Designing a minibinder against a scorpion chitinase-3-like protein

The target was chitinase-3-like protein 1 isoform X1 from Centruroides sculpturatus, or possibly one domain of it: MKYLLQNYTVSYLKSLGVDLKKIVIIVSSTSQTWTLDDSSDTSVGAKATKPGNKGSYTLHPGILSYYETCKLLMQDGWTIKYDPEAKVPYAYRGDQWIGYDDVKSVSEKVKYVKNSGLAGLGLNSLDHDDFRDLCDNDIYPLLTAINDVLK

The starting binder had 69 residues: MPKKLIIDIDGKPIEFKELKKEDVKLVGVLRGNTVIFYKDKIYIVPDDDIDLNSYLEGFDVSKIKKILR

This is the structural model for those sequences.
């Protein structure tokens, strides 16, 4: 969702003559979560009138930090898929549905910024990256992915 | 409007105009405040006066610097 909206906005602004050197895109370390109305319909855009269950660290229904998401996805029962249009992952288990960015999707967004000549990149937020290495992928894996592309 | 001051991680304030935009590596957010990664330093753009020790509690800022080098 976020990636598709950013791409549409950049293309739209370019079509209006906006200088790409004035555009900054945001890379996110915060997942969006929902509770599905019908757990048998797990498609992108499935009906979900309730937020996802709160994470044990951020304690806010409807969001998870990246470190809560990656820790949760280490548990059994999760199905992980990629949305080929949005080029971002999503995951579900039972009635819980998570849309997020990971190292792969973040790296692709940063490559897009670099290759498209955009003004720059914002990371939101450092405190939701895996700064404690809860997921056994070294600390700050999303920040590291960004820096590896920008080098 | 008062001068916009930013703070490096060692607590030394500088004026925002001292940053050269083209040398900014990345803009981020940490605990609700904008941070700027500039020439191997991290600068915090606070909305209000902050207690820097409390603000950085739990984060190993030296590892962020190591990643960004």
């Amino acid at each position: 969702m976020k990636y598709l909206l950013q791409n549409y906005t950049v293309s739209y602004l370019k079509s209006l003559g906006v200088d790409l050197k004035k555009i900054v895109i945001i890379v996110s370390s915060t997942s969006q979560t929902w509770t599905l109305d019908d757990s048998s319909d797990t498609s992108v855009g499935a009906k979900a009138t309730k937020p996802g269950n709160k994470g044990s660290y951020t304690l806010h229904p409807g969001i998870l930090s990246y470190y809560e998401t990656c820790k949760l996805l280490m548990q059994d029962g999760w199905t992980i898929k990629y949305d080929p249009e949005a080029k971002v992952p999503y995951a579900y288990r039972g009635d819980q549905w998570i849309g997020y960015d990971d190292v792969k999707s973040v790296s692709e967004k940063v490559k897009y910024v670099k290759n498209s000549g955009l003004a720059g990149l914002g990371l939101n937020s450092l405190d939701h990256d895996d700064f404690r290495d809860l997921c056994d992928n070294d600390i700050y894996p999303l920040l590291t992915a960004i820096n590896d592309v920008l080098k | 409007m008062p001068k916009k001051l930013i703070i490096d991680i060692d607590g030394k304030p500088i004026e925002f105009k001292e940053l050269k935009k083209e040398d900014v590596k990345l803009v981020g957010v940490l605990r609700g405040n904008t941070v700027i990664f500039y020439k191997d330093k991290i600068y915090i753009v606070p909305d209000d006066d902050i207690d820097l020790n409390s603000y950085l509690e739990g984060f190993d800022v030296s590892k962020i610097k190591k990643i960004l080098r």

The target site considered here comprised a strand from Gly120 to Asn124, a helical stretch bearing Leu126 and Asp127, loop residues Phe131, Ile139 and Tyr140, and a helix presenting Leu143, Thr144, Ile146, Asn147 and Leu150. All structures and binding outcomes below were predictions, with no affinity measurements behind them. Each candidate was made from the best binder so far, called the baseline, and compared with it. The first baseline was the starting design, which could not be placed reliably on the target.

1. Alanine in place of Lys25 ranked about the same. The change removed a long, positively charged side chain from a binder loop, but neither version had a dependable position on the target. The baseline stayed as it was.

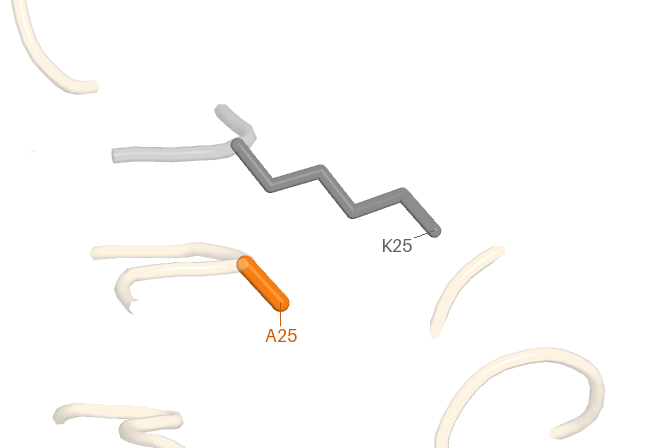
Alanine (orange) in place of Lys25 (gray), with the old binder overlaid on the new pose and no target residue, blue in other close-ups, near enough to draw. In every panel, a dashed line is a polar contact in that particular model; the description keeps to bonds found in a majority of the models.

2. Leucine in place of Lys63, with histidine in place of Leu68, was predicted to bind worse. The binder's second helix became more hydrophobic at one position and more polar at another. With docking still uncertain, no contact explained the decline, and both changes were dropped.

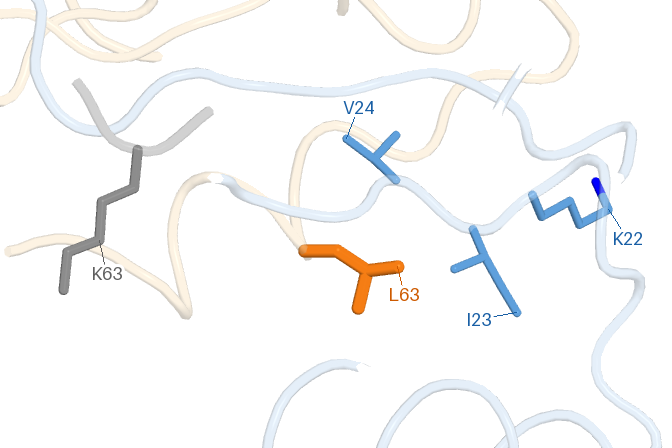
Leucine in place of Lys63, in overlay, with target Lys22, Ile23 and Val24.

3. Glutamine in place of Leu68 ranked worse and was discarded. Both candidates with a polar residue at this helix position had now lost ground, which suggested a preference for a hydrophobic side chain, although there was no trustworthy interface to show why.

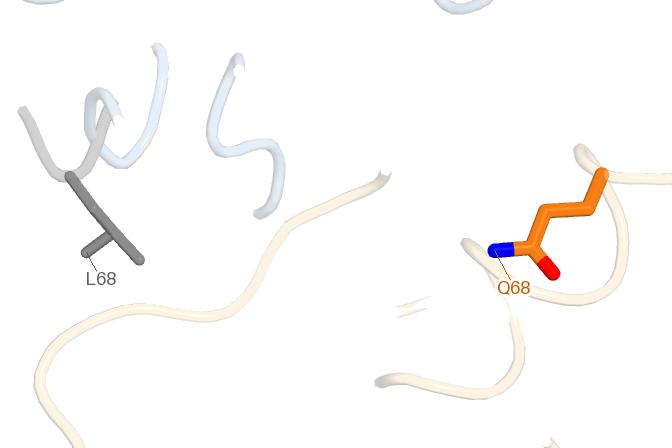
Glutamine in place of Leu68, in overlay, with no target residue near enough to draw.

4. Valine in place of Leu26 and glutamate in place of Gly28 left predicted binding about level. On the binder's second strand, one change shortened a hydrophobic side chain and the other added bulk and negative charge. Neither new residue touched the target consistently, and neither was kept.

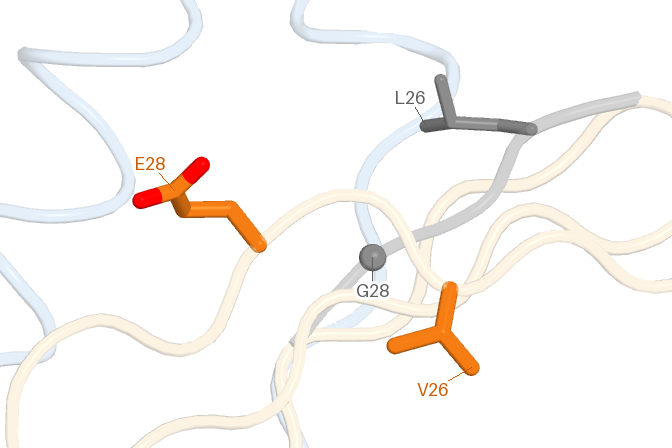
Valine in place of Leu26 and glutamate in place of Gly28, in overlay, with no target residue in range.

5. Tyrosine in place of Phe37, with glutamate in place of Lys63, made little difference to the ranking. The binder gained a hydroxyl on its third strand and reversed a charge on its second helix. Neither residue formed a lasting target contact, and the baseline stood.

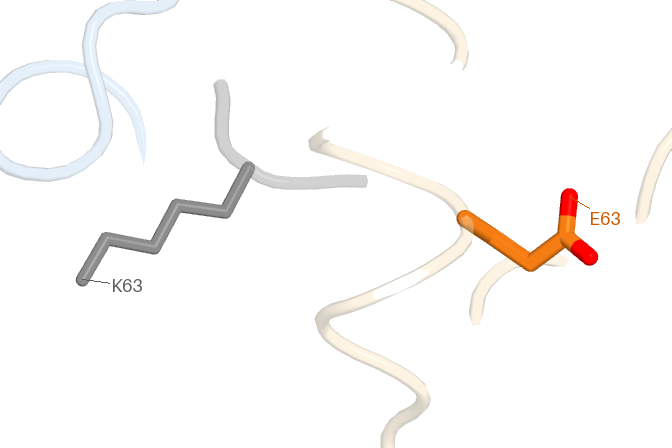
Glutamate in place of Lys63, in overlay, with no target residue close by.

6. Tryptophan in place of Ile67 was predicted to bind more weakly and was set aside. The large indole ring may have fitted the binder's second helix poorly, but the complex was too uncertain to offer an explanation from contacts.

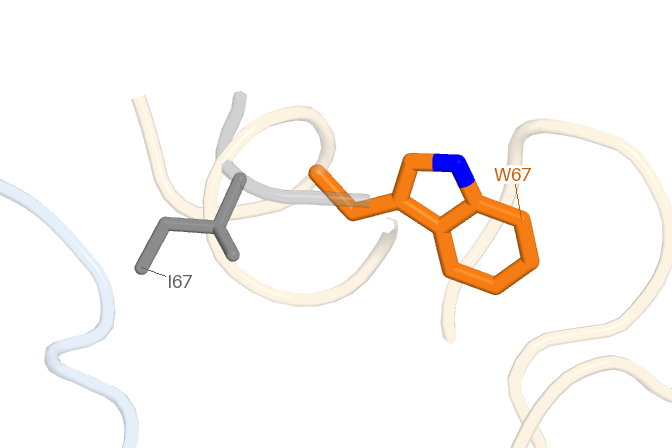
Tryptophan in place of Ile67, in overlay, with no target residue near enough to show.

7. Arginine in place of Leu30, with methionine in place of Lys63, ranked roughly level with the baseline. In effect, a positive charge moved from the binder's second helix to its second strand. The binder still found no definite placement, and the changes were not retained.

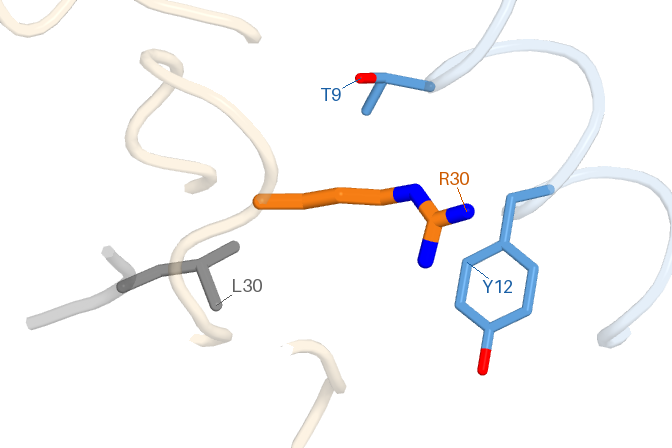
Arginine in place of Leu30, in overlay, with target Thr9 and Tyr12.

8. Alanine in place of Gly28 was predicted to bind more tightly. The binder now had a defined position, with Ala28 on its second strand resting against target Leu123 and Leu126. Alanine offers a methyl group to such hydrophobic neighbors and restricts the backbone more than glycine does, and either effect may have helped. The glutamate tried here in candidate 4 would presumably have suited those leucines less well, though it came with another change. This candidate became the baseline.

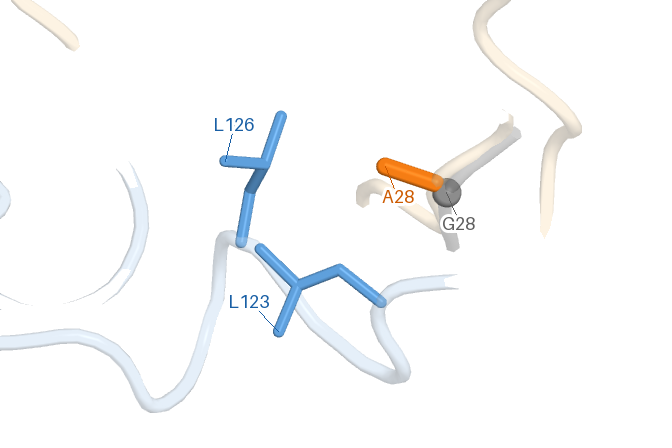
Alanine in place of Gly28, with target Leu123 and Leu126.

9. Methionine in place of Leu30 and isoleucine in place of Phe59 ranked far worse. In the baseline, binder Leu30 on the second strand lay against target Leu126 and Asp127, while binder Phe59 reached from a loop to target Asp127, Phe131 and Tyr140. After the changes, the binder no longer docked reliably. Both replacements were hydrophobic, so shape or the aromatic ring probably mattered, but their effects could not be separated. Both were rejected.

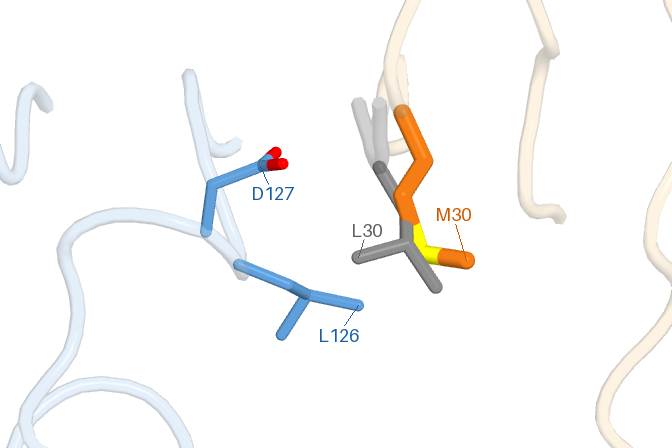
Methionine in place of Leu30, laid onto the earlier pose, with target Leu126 and Asp127.

10. Isoleucine in place of Leu19, threonine in place of Val29 and glycine in place of Asp60 were together predicted to bind better. On the binder's second strand, Val29 had made backbone hydrogen bonds with target Leu123 and Leu126 and leaned on Ser125. Thr29 kept those bonds and traded the Ser125 contact for a hydrogen bond to target Asn124. Threonine shares valine's strand-favoring branched shape but carries a hydroxyl, a plausible match for that polar neighbor. In the binder's loops, position 19 had no consistent target contact either way, while Asp60 had grazed target Ile139 and Tyr140 and Gly60 grazed only Tyr140. Elsewhere, binder Lys25 gained backbone pairing with target Leu121, and binder Val35 replaced Phe37 against target Leu126. Binder Phe59 exchanged its packing against target Tyr140 for a backbone hydrogen bond. No single change could claim the gain, and all three were carried forward.

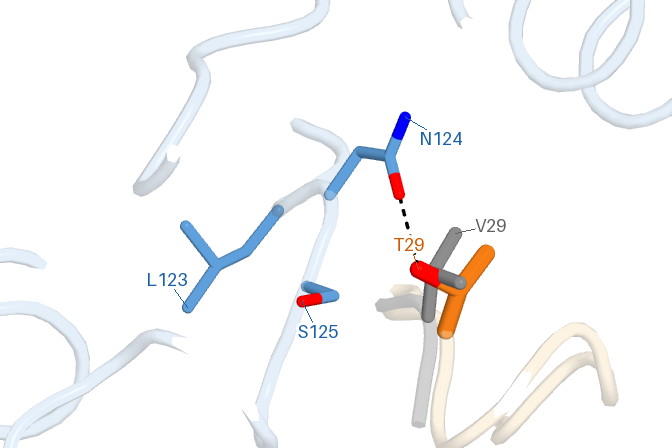
Threonine in place of Val29, in overlay, with target Leu123, Asn124 and Ser125.

11. Glutamate in place of Ser62 and isoleucine in place of Leu68 left the ranking essentially unchanged. Both sat in the binder's second helix. Position 62 had no regular target partner before or after, and Ile68 met target Asn147 as leucine had. The baseline was retained.

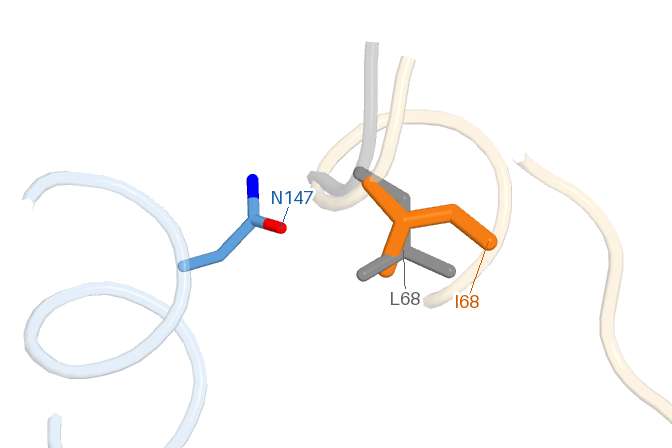
Isoleucine in place of Leu68, with target Asn147.

12. Valine in place of Leu26 was predicted to bind far more weakly. From the binder's second strand, Leu26 had touched both Leu121 on the target strand and Ile146 on the target helix. Valine held neither contact, and the binder adopted a different pose. Shorter by one carbon and branched nearer the backbone, it probably could not span that space. The same change had shown no cost in candidate 4, perhaps because there was then no settled interface to lose. Leucine stayed.

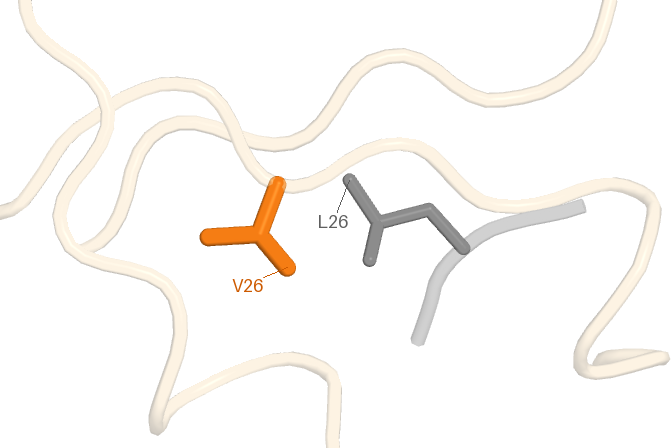
Valine in place of Leu26, in overlay, with no target residue near enough to draw.

13. Phenylalanine in place of Arg31, tryptophan in place of Phe59 and glutamate in place of Arg69 ranked worse. All three lay in binder loops. Phe31 preserved arginine's backbone hydrogen bond and packing with target Asp127, whereas Trp59 lost the contacts with target Asp127, Phe131 and Tyr140. Glu69 gave up a glancing contact with target Lys151, and the pose shifted. An oversized ring at position 59 was a plausible cause, though it was not tested alone. None of the changes was kept.

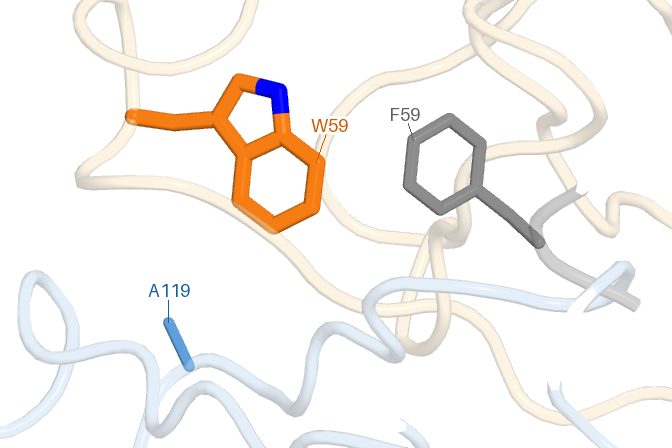
Tryptophan in place of Phe59, in overlay, with target Ala119.

14. Asparagine in place of Glu15, with leucine in place of Pro46, was predicted to bind more tightly. Neither binder position, the first in a loop and the second on the fourth strand, engaged the target consistently before or after. Binder Arg31 even lost its packing against target Asp127, so the contacts did not explain the gain. Replacing proline can make a strand more regular, but that remained conjecture here. Both changes entered the baseline.

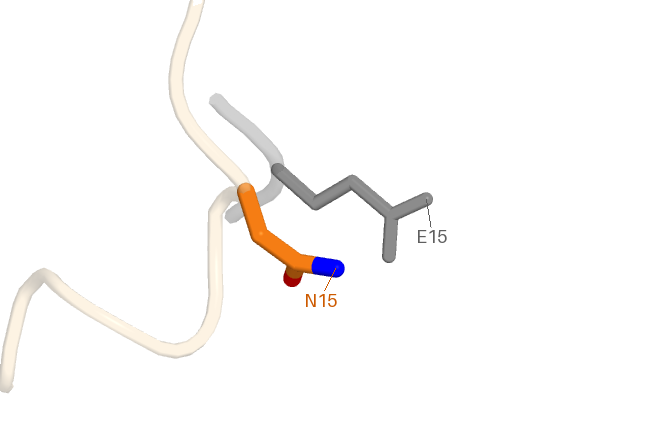
Asparagine in place of Glu15, with no target residue in range.

15. Glutamate in place of Ser62 and isoleucine in place of Leu68, tried again on the new baseline, ranked better. Binder position 62 still lacked a target partner, and position 68 still met target Asn147. Their neighbor on the second helix, Ile67, gained contacts with target Leu143 and Asn147, suggesting that the helix sat more snugly. Since the pair had been neutral in candidate 11, its benefit may have depended on the intervening changes. Both were adopted.

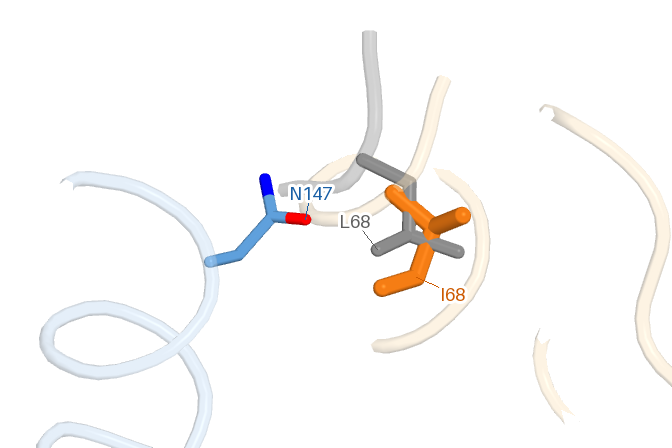
Isoleucine in place of Leu68, beside target Asn147.

16. Phenylalanine in place of Ile64 was predicted to bind worse. Ile64, on the binder's second helix, had nestled against target Tyr140 and Leu143. Phenylalanine kept both partners and also reached target Leu126, so lost contacts did not account for the result. The larger, rigid ring may have crowded a space that isoleucine already filled well. Isoleucine was retained.

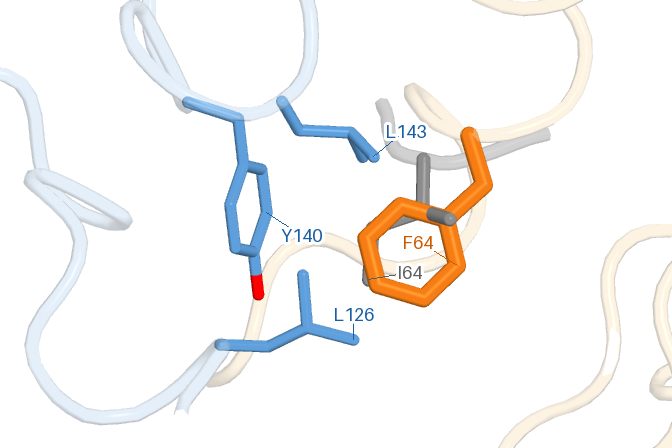
Phenylalanine in place of Ile64, with target Leu126, Tyr140 and Leu143.

17. Arginine in place of Thr29, with leucine in place of Ile68, ranked far worse. On the binder's second strand, Arg29 kept the backbone bonds to target Leu123 and Leu126 and lay against Asn124 and Ser125, but the hydrogen bond to Asn124 disappeared. On the second helix, Leu68 only brushed target Asn147. The pose shifted, and binder Leu26 lost contact with target Leu150. Because Leu68 had served in earlier baselines, the long, charged arginine was the likelier cause, although the two changes were not separated. Both were dropped.

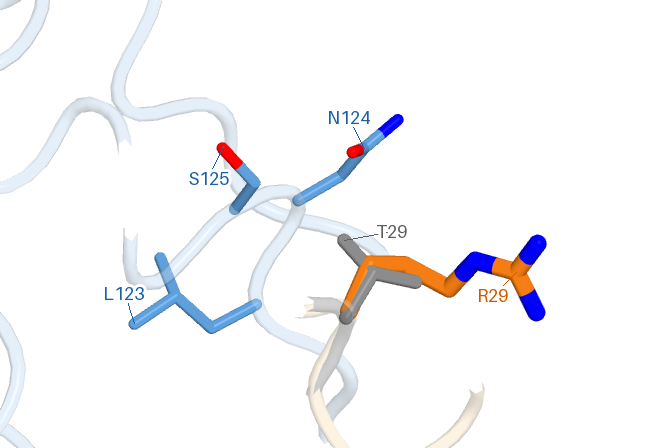
Arginine in place of Thr29, with target Leu123, Asn124 and Ser125.

Candidate 15 was the best design overall, ranking far better than the start and having a confidently predicted interface. It carried Asn15, Ile19, Ala28, Thr29, Leu46, Gly60, Glu62 and Ile68 as its new residues, giving this sequence: MPKKLIIDIDGKPINFKEIKKEDVKLVATLRGNTVIFYKDKIYIVLDDDIDLNSYLEGFGVEKIKKIIR

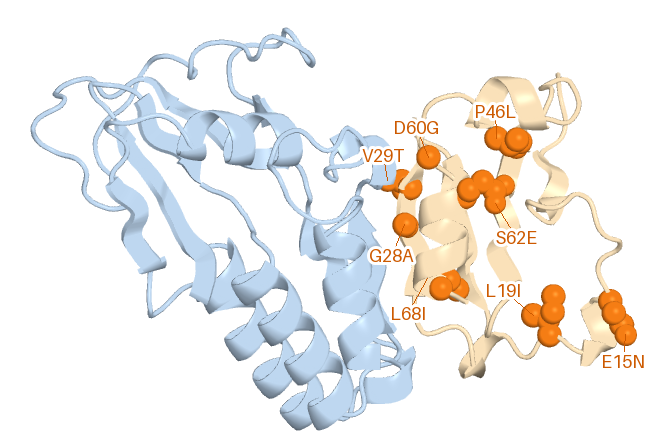
The final complex, with the target in pale blue, the binder in pale orange and the side chains that differ from the start as orange spheres.

The predictions favored a binder that laid a strand alongside the target's own, with binder Lys25, Val27 and Thr29 making backbone hydrogen bonds across target Leu121, Leu123 and Leu126. Along that strand, they favored a leucine at position 26 to reach target Leu121, Ile146 and Leu150, and a small alanine at 28 against target Leu123 and Leu126. A compact hydrogen-bonding threonine at 29 appeared to suit target Asn124. Binder Leu30 and Val35 covered target Leu126, and binder Arg31 made a backbone hydrogen bond to target Asp127.

Beside the strand, the predictions favored hydrophobic side chains of well-matched size. Binder Phe59 met target Asp127, Phe131 and Tyr140, while binder Ile64, Ile67 and Ile68 lined the target surface from Tyr140 to Asn147. Binder Phe37 and Lys63 added contacts with target Leu143 and Ile139, respectively.

Single changes argued against shortening binder Leu26 or enlarging Ile64 to an aromatic ring and, before any pose had settled, against tryptophan at 67 or glutamine at 68. Combined changes argued less directly against replacing Phe59 or putting arginine at 29. Overall, predicted binding to this target appeared to depend more on backbone pairing and side-chain fit than on added bulk.